# Fitting a minibinder to a DUF1854 protein

The binder covered a patch of strands and loops on a DUF1854 domain-containing protein from a Planctomycetota bacterium. The strands offered mostly nonpolar side chains, while the loops around them added charges and exposed backbone. All structures and outcomes here came from predicting and rating each complex, and none was confirmed by experiment.

Target sequence: MSGSEGVPAITLARALDRVTAAIDGRPPVPVRLVWARPITGRGQDIALLDDQKTCLAMVGGLAVFAPASRAIAEEELGRRYCIAAITSVHAVRVEFGNRYWDVETDRGRRRFLLREPGKNLTRVSEDHVLIRDTLGNRYVIASLAALDPRSRIEAIRAL

Starting 79-residue minibinder: GKIKRVRIDGDEIEIDFEIENPEKFFEDLFDLDFDDEDVDWESLFKHRIKRELSKYAKKVKVKVKREGNTLRVSIRLKR

Predicted starting complex, target first:
Amino acid sequence: MSGSEGVPAITLARALDRVTAAIDGRPPVPVRLVWARPITGRGQDIALLDDQKTCLAMVGGLAVFAPASRAIAEEELGRRYCIAAITSVHAVRVEFGNRYWDVETDRGRRRFLLREPGKNLTRVSEDHVLIRDTLGNRYVIASLAALDPRSRIEAIRAL
Amino acid sequence: GKIKRVRIDGDEIEIDFEIENPEKFFEDLFDLDFDDEDVDWESLFKHRIKRELSKYAKKVKVKVKREGNTLRVSIRLKR
Repeated sequence: MSGSEGVPAITLARALDRVTAAIDGRPPVPVRLVWARPITGRGQDIALLDDQKTCLAMVGGLAVFAPASRAIAEEELGRRYCIAAITSVHAVRVEFGNRYWDVETDRGRRRFLLREPGKNLTRVSEDHVLIRDTLGNRYVIASLAALDPRSRIEAIRAL
Repeated sequence: GKIKRVRIDGDEIEIDFEIENPEKFFEDLFDLDFDDEDVDWESLFKHRIKRELSKYAKKVKVKVKREGNTLRVSIRLKR
């Protein structure tokens, strides 16, 4: 029961361009909301981090929040995890360690630069790829196998 | 993890254990994206344990301390 001592009482509010959390009646502090398992367990664990990236609280899902706080959490998590899903790959060019991608995504066409793939490209599985470009934008190939064959050949050049 | 001590005293349970090579343990437990690489993993782990154990206990206190390549965990439960 959420009223028991084992579940934190959290109220979220917006203050200017920040979200604050009042945890168990303590004064509000600025927080960021993150999925603790954004790839494999989205919707299960939400962590509240302070400005020093220390976890102040964790809850099991959006339903823990009262309606006003839930709306804020949904907006913040939605904005944070806005990831463009690559649906096809027009070209990948490799020049001196740079990987220039030209792709279609569910959010429109994107051209981006991938550098340091050891840091900025993550193979979640053989078929599932996450990419962060040099500007911090994020992209996903949900399934390499689901891409058309030419797109798959291009994407593999950068893997 | 290696259990170091377990005590049961009525409704109170104390568990101390250690985890070797905590970086690999955290990577396996959490799949946070690139932007959270420098998060305080110990605090995240502490709150994850507290949330899970709160399903079974009225009060849960968890302490996590990193010492070199070892993570020391102390759990105190009151049922």

The binder's first helix lay against target Ala36 to Thr40, and its second followed target Cys55 to Gly60. The acidic loop between them reached target Lys53 and several arginines. Each candidate was built from the current lead, initially this starting design, and every replacement was in the binder.

## The acidic loop and its flanking helices

The first candidate, p.Asp36Asn + p.Ser43Ile + p.Lys58Ser, left the design a far weaker binder in prediction. Loop residue Asp36 had formed salt bridges with target Arg32 and Arg80, and Ser43 in the second helix had hydrogen-bonded to the backbone of target Cys55. Lys58, on the third strand, had no steady partner. The candidate could not be placed reliably, perhaps because asparagine lacks the charge and isoleucine the hydroxyl.

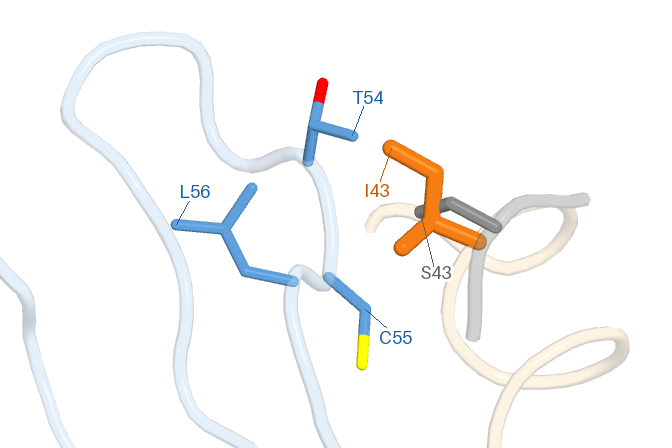
The p.Ser43Ile replacement is overlaid on the earlier pose, with the old side chain gray, the new one orange, and target Thr54, Cys55 and Leu56 blue. The close-ups each come from a single predicted structure, whose polar contacts are dashed; some don't hold up in repeat predictions, and the text doesn't count them.

For p.Phe30Tyr + p.Leu32Tyr + p.Asp36Gln, the call was that predicted binding went down. Phe30 and Leu32 in the first helix had both rested against target Ala36. Tyrosines added bulk and polarity there, while glutamine removed a loop charge. With no dependable pose, their effects could not be separated.

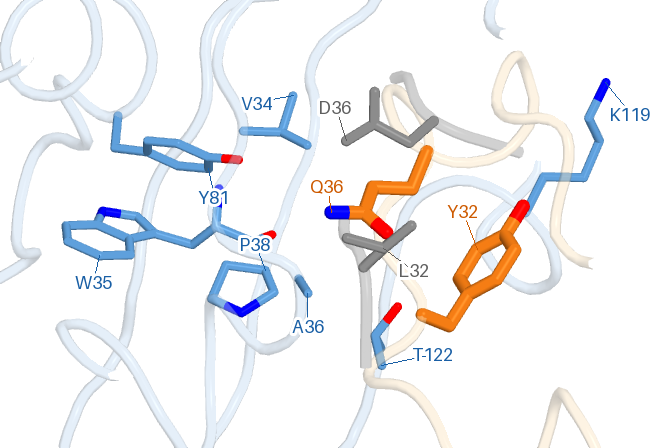
Here p.Leu32Tyr + p.Asp36Gln is overlaid on the earlier pose near target Trp35, Ala36 and Tyr81.

Scoring p.Asp31Met + p.Leu44Ile + p.Arg48Asp suggested far poorer binding, with no clear pose. Binder Asp31 had hydrogen-bonded to target Ile39 and Thr40, and Leu44 had covered target Cys55 and Met58. Binder Arg48 had paired with target Asp45, so reversing its charge plausibly turned attraction into repulsion.

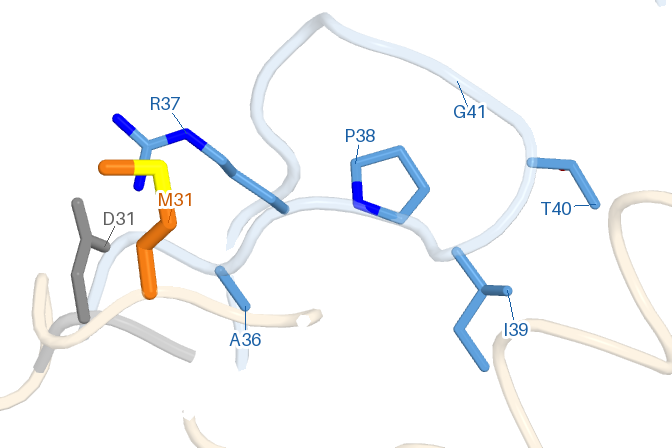
The p.Asp31Met replacement appears beside target Ala36 to Gly41.

The prediction flagged p.Phe30Val + p.His47Val + p.Arg51Thr for a possible affinity loss. In the second helix, His47 had hydrogen-bonded to the backbone of target Cys55, while Arg51 had paired with target Asp45 and lain across Met58 to Gly60. The pose became uncertain. Short, beta-branched residues may have offered too little reach, and they generally suit helices poorly.

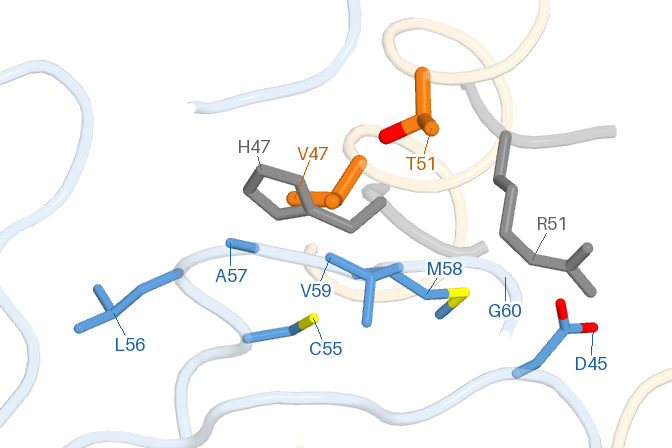
This view shows p.His47Val + p.Arg51Thr with target Asp45 and Cys55 to Gly60.

In the p.Asp31Asn + p.Phe34Ala + p.Arg48His candidate, modelled recognition of the target was essentially intact. Asn31 touched target Ile39 without the earlier hydrogen bonds, Ala34 gave up a patch around target Leu130 to Arg132, and His48 kept only target Met58. Either the lost contacts mattered little, or relief of the repulsion between binder Arg48 and target Arg37 offset them. The starting design remained the current lead.

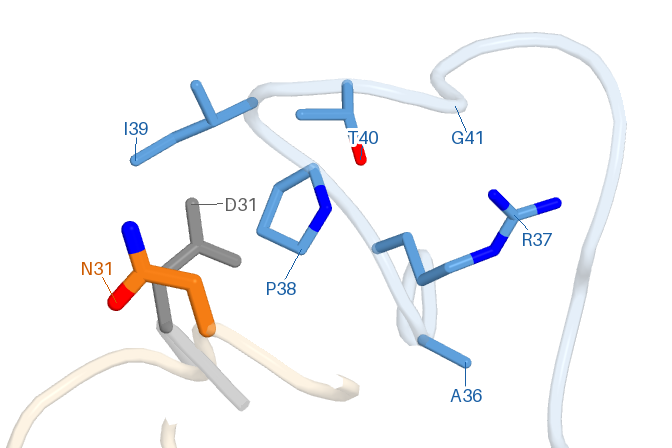
The p.Asp31Asn replacement is shown with target Arg37, Ile39 and Thr40.

As predicted, the combination p.Asp36Gln + p.His47Leu + p.Arg51Lys would make binding far weaker. Lysine preserved the charge that had faced target Asp45, but glutamine could not form the loop's salt bridges, nor could the leucine side chain hydrogen-bond to target Cys55. No trustworthy pose showed which change mattered.

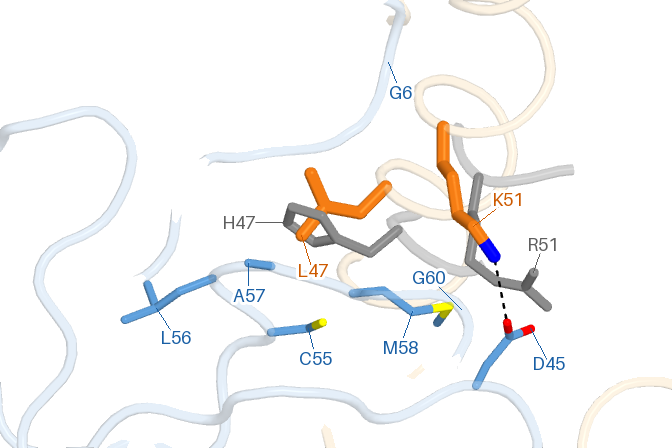
Target Asp45, Cys55 and Met58 are drawn around p.His47Leu + p.Arg51Lys.

Introducing p.Glu37Ala + p.Ser43Gly + p.Lys58His left a weaker predicted binder with an unresolved position. Binder Glu37 had only grazed target Lys119, and Lys58 had lacked a lasting contact. Glycine was therefore a reasonable suspect, since it removed the side chain facing target Cys55 and tends to loosen helices.

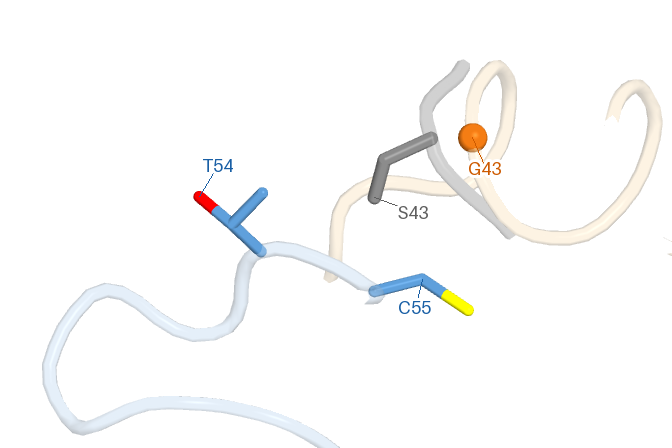
The p.Ser43Gly replacement appears with target Thr54 and Cys55.

## The first helix and the target's loops

The computed call for p.Asp31His + p.Leu32Tyr + p.Asp40Ser was that binding fell. The new rings might have crowded target Ala36 to Thr40, although no reliable pose confirmed this. Binder Asp40 had held target Lys53 through a backbone-to-backbone hydrogen bond, which serine could in principle also make.

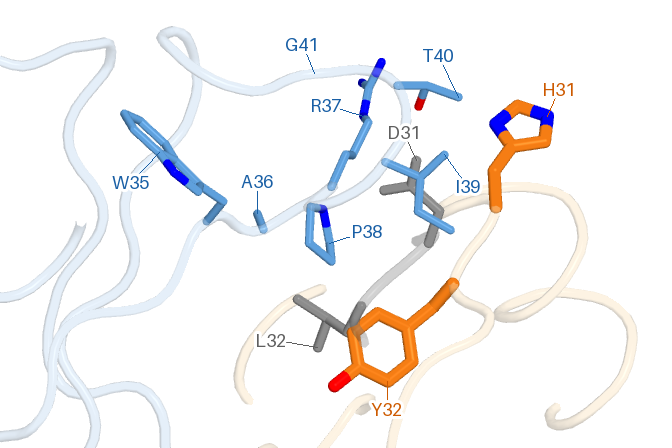
This view shows p.Asp31His + p.Leu32Tyr beside target Trp35 to Gly41.

Scoring p.Asp31Met + p.Leu32Ser + p.Asp35Glu suggested better binding to the target. Yet Met31 made no steady contact, Ser32 only brushed target Ile39 and Thr40, and Glu35 lacked the former salt bridges to target Arg132 and Arg138. The binder had shifted: its Asp33 left target Arg80, settled against Arg37 and Pro38, and hydrogen-bonded to the backbone of Ile39. The gain may have come from this new seating. The candidate became the current lead.

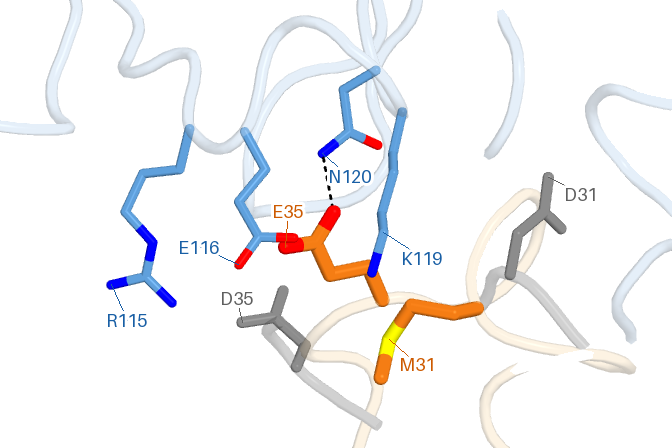
Here p.Asp31Met + p.Asp35Glu appears with target Arg115, Glu116, Lys119 and Asn120, the old binder overlaid on the new pose.

The flag on p.Phe25Leu + p.Glu27Asp + p.Asp38Glu was a large predicted affinity loss. Binder Phe25 and Glu27 had made no lasting target contact, and Asp38 had leaned on target Lys53. These contacts did not explain why the candidate lacked a credible pose.

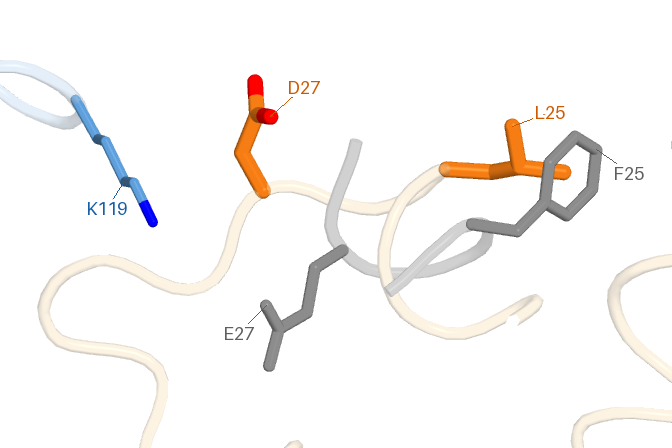
The pair p.Phe25Leu + p.Glu27Asp is overlaid on the earlier pose with target Lys119.

In the p.Phe30Tyr + p.Asp38Glu + p.Lys59Arg candidate, computed recognition was poorer. Glu38 still met target Lys53, and binder positions 30 and 59 had no steady partner before or after. The cost seemed indirect: as the binder moved, its Asp33 lost packing against target Pro38 and Ile39, and its Arg48 lost a hydrogen bond to the backbone of target Ala36.

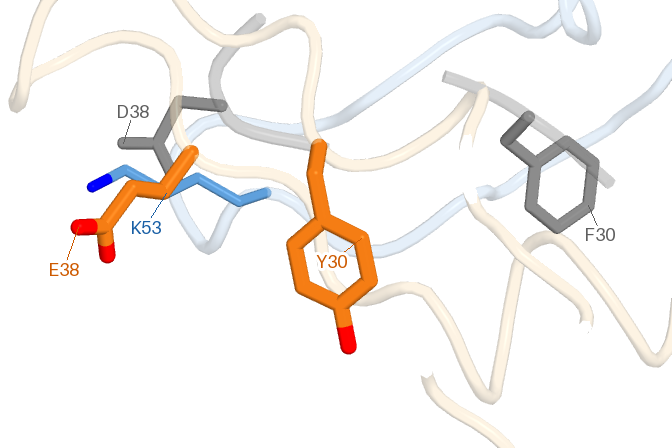
Target Lys53 is drawn with p.Phe30Tyr + p.Asp38Glu, the old binder overlaid on the new pose.

## The second helix and the surface around target Met58

According to the prediction, p.Asp40Asn + p.His47Gln + p.Arg51Glu would make binding far weaker. No pose was well supported. Glutamine removed a ring that had lain against target Cys55, Leu56 and Met58, and glutamate probably repelled target Asp45, the arginine's former partner. Binder position 40 had bonded through its backbone, making that replacement harder to judge.

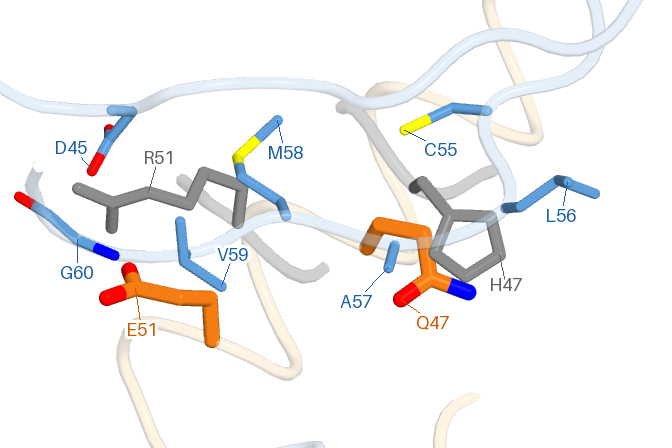
This view shows p.His47Gln + p.Arg51Glu with target Asp45 and Cys55 to Gly60.

The set p.Ser32Thr + p.Glu37Lys + p.Arg51Ala left the design a weaker binder in the model. Thr32 remained marginal, Lys37 lost a salt bridge to target Arg80, and Ala51 gave up target Asp45 and scarcely reached Met58. In the shifted pose, binder Asp33 also lost its hydrogen bonds to the target backbone. New salt bridges from Glu35 to target Arg132 and Arg138 apparently did not compensate.

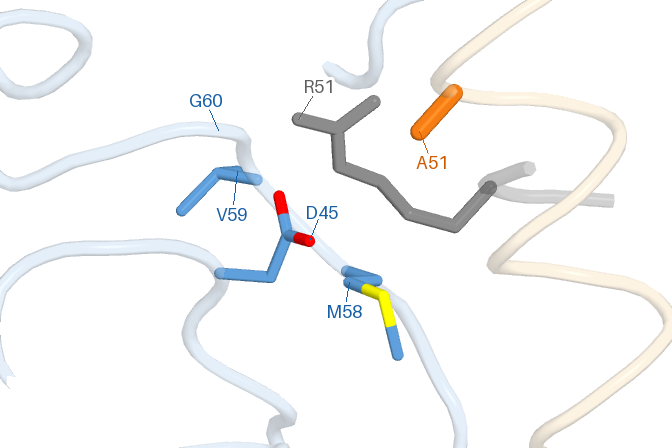
The p.Arg51Ala replacement appears with target Asp45, Met58, Val59 and Gly60.

For p.Glu35Trp + p.Glu37Trp + p.Arg48Asp, the call was that predicted binding dropped sharply. The tryptophans added bulk to the loop and removed the charge paired with target Arg80. Binder Arg48 had rested on target Arg37 and Met58. Aspartate there again accompanied an undetermined pose, consistent with an acid being unwelcome near target Asp45, although it was never tested alone.

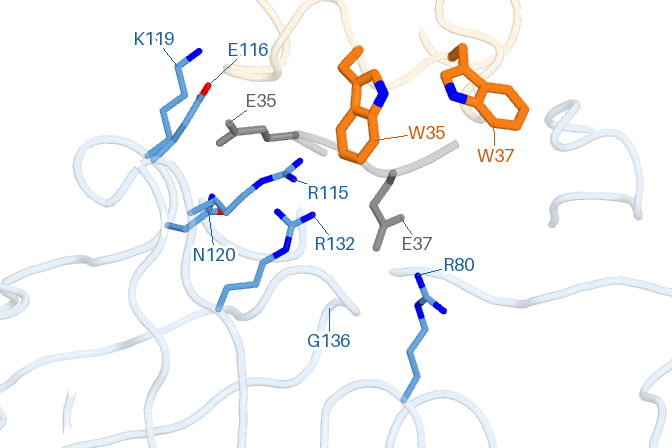
Here p.Glu35Trp + p.Glu37Trp is overlaid on the earlier pose near target Arg80, Lys119 and Arg132.

Scoring p.Leu44Met + p.Arg48Tyr + p.Lys50Ile suggested better binding. In an altered pose, flexible Met44 kept target Cys55 and exchanged Met58 for Ala36 and Ala47. Tyr48 still lay against target Arg37 and Met58, but without placing a positive charge beside that arginine. Ile50 had no steady partner. Better nonpolar fit and less repulsion may have outweighed the hydrogen bonds that binder Asp33 lost to target Ile39 and Thr40. All three replacements entered the current lead.

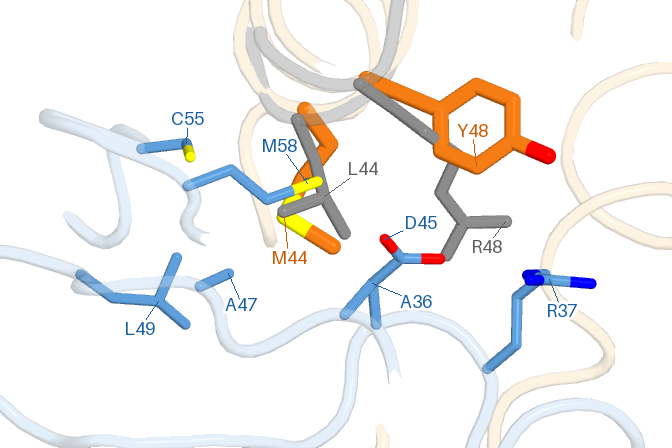
Target Ala36, Arg37, Ala47 and Met58 surround p.Leu44Met + p.Arg48Tyr, the old binder overlaid on the new pose.

The model flagged p.Phe30Trp + p.Glu35Gln + p.Arg51Tyr for a possible affinity loss. Binder position 30 moved from target Ala36 to Arg37, and both positions 33 and 35 lost salt bridges to target Arg138. Tyr51 still covered target Met58 to Gly60, with a hydrogen bond to Asp45 in place of the salt bridge. These mixed changes identified no single cause.

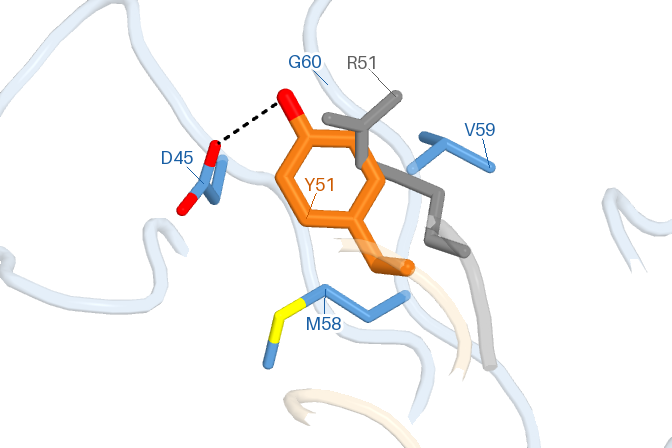
The p.Arg51Tyr replacement is shown with target Asp45 and Met58 to Gly60.

In the p.Asp33Glu + p.Ser43Gln + p.Arg51Gln candidate, predicted recognition was far poorer. Glu33 touched target Ile39 instead of Pro38 and Arg138. Gln43 met target Thr54 but lost the hydrogen bond to Cys55, and Gln51 traded target Asp45 for a bond to the backbone of Gly60. Binder Met44 also slipped off target Ala36. The longer side chains at 33 and 43 may have overshot sites suited to short ones.

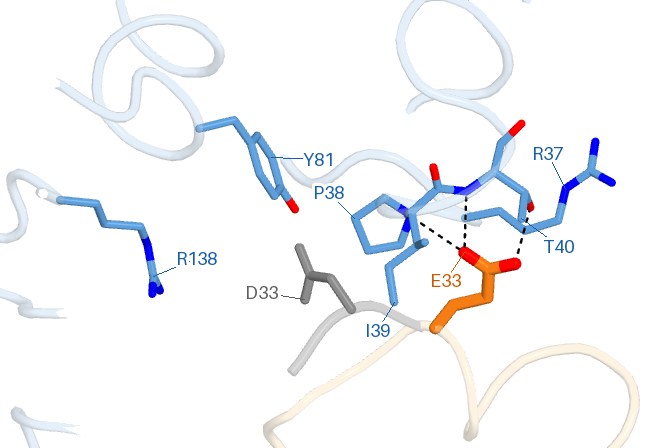
The p.Asp33Glu replacement appears with target Pro38, Ile39 and Arg138.

On this prediction, p.Phe30Tyr + p.His47Arg + p.Arg51Leu would make binding stronger. Tyr30 rested on target Arg37 rather than Ala36. Arg47 still spanned target Cys55 to Met58, now hydrogen-bonding to the backbone of Leu56 instead of Cys55. Leu51 covered target Met58 to Gly60 with no salt bridge, suggesting that charge was dispensable there. The pose shifted, and binder Asp33 exchanged target Arg138 for Arg37. No replacement was isolated, and all three were carried forward.

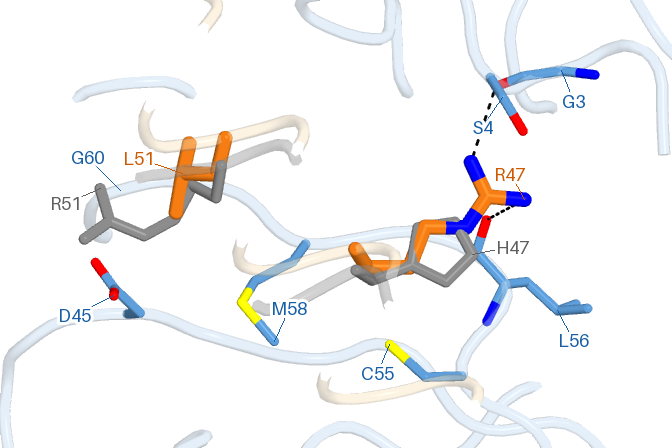
This view shows p.His47Arg + p.Arg51Leu with target Asp45, Cys55, Leu56 and Met58.

## The interface as a whole

That last candidate was the best overall, with a confidently modelled interface and far better predicted binding than the start.

Final sequence: GKIKRVRIDGDEIEIDFEIENPEKFFEDLYMSDFEDEDVDWESMFKRYIILELSKYAKKVKVKVKREGNTLRVSIRLKR

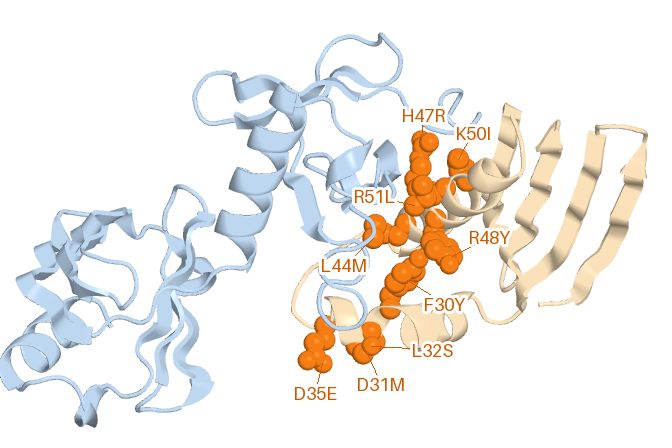
The whole final complex shows the target in pale blue, the binder in pale orange, and side chains that differ from the start as orange spheres.

The predictions favored a second helix that covered the surface around target Met58 with largely nonpolar side chains: flexible Met44, aromatic Tyr48 and aliphatic Leu51. Beside them, small Ser43 and long Arg47 hydrogen-bonded to the backbone of target Cys55 and Leu56. In the first helix, they favored short, acidic Asp33, which paired with target Arg37 and hydrogen-bonded to Ile39 and Thr40. Aromatic Tyr30 and Phe34 flanked it, although alanine at 34 had been tolerated in the starting design. Backbone hydrogen bonds also joined binder Leu29, Asp40 and Val60 to the target's loops.

The predictions disfavored candidates with an acid at binder position 48 or 51, any tested substitute for Ser43, valine, leucine or glutamine at 47, or a small residue at 51. Lysine, glutamine and tyrosine at 51 also appeared only in losing candidates. Because replacements came in groups, these preferences were inferences, and Tyr30 and Met31 each occurred in both gains and losses. Overall, the predictions favored nonpolar cover of the target's strands and hydrogen bonds to its exposed backbone over keeping the outlying salt bridges.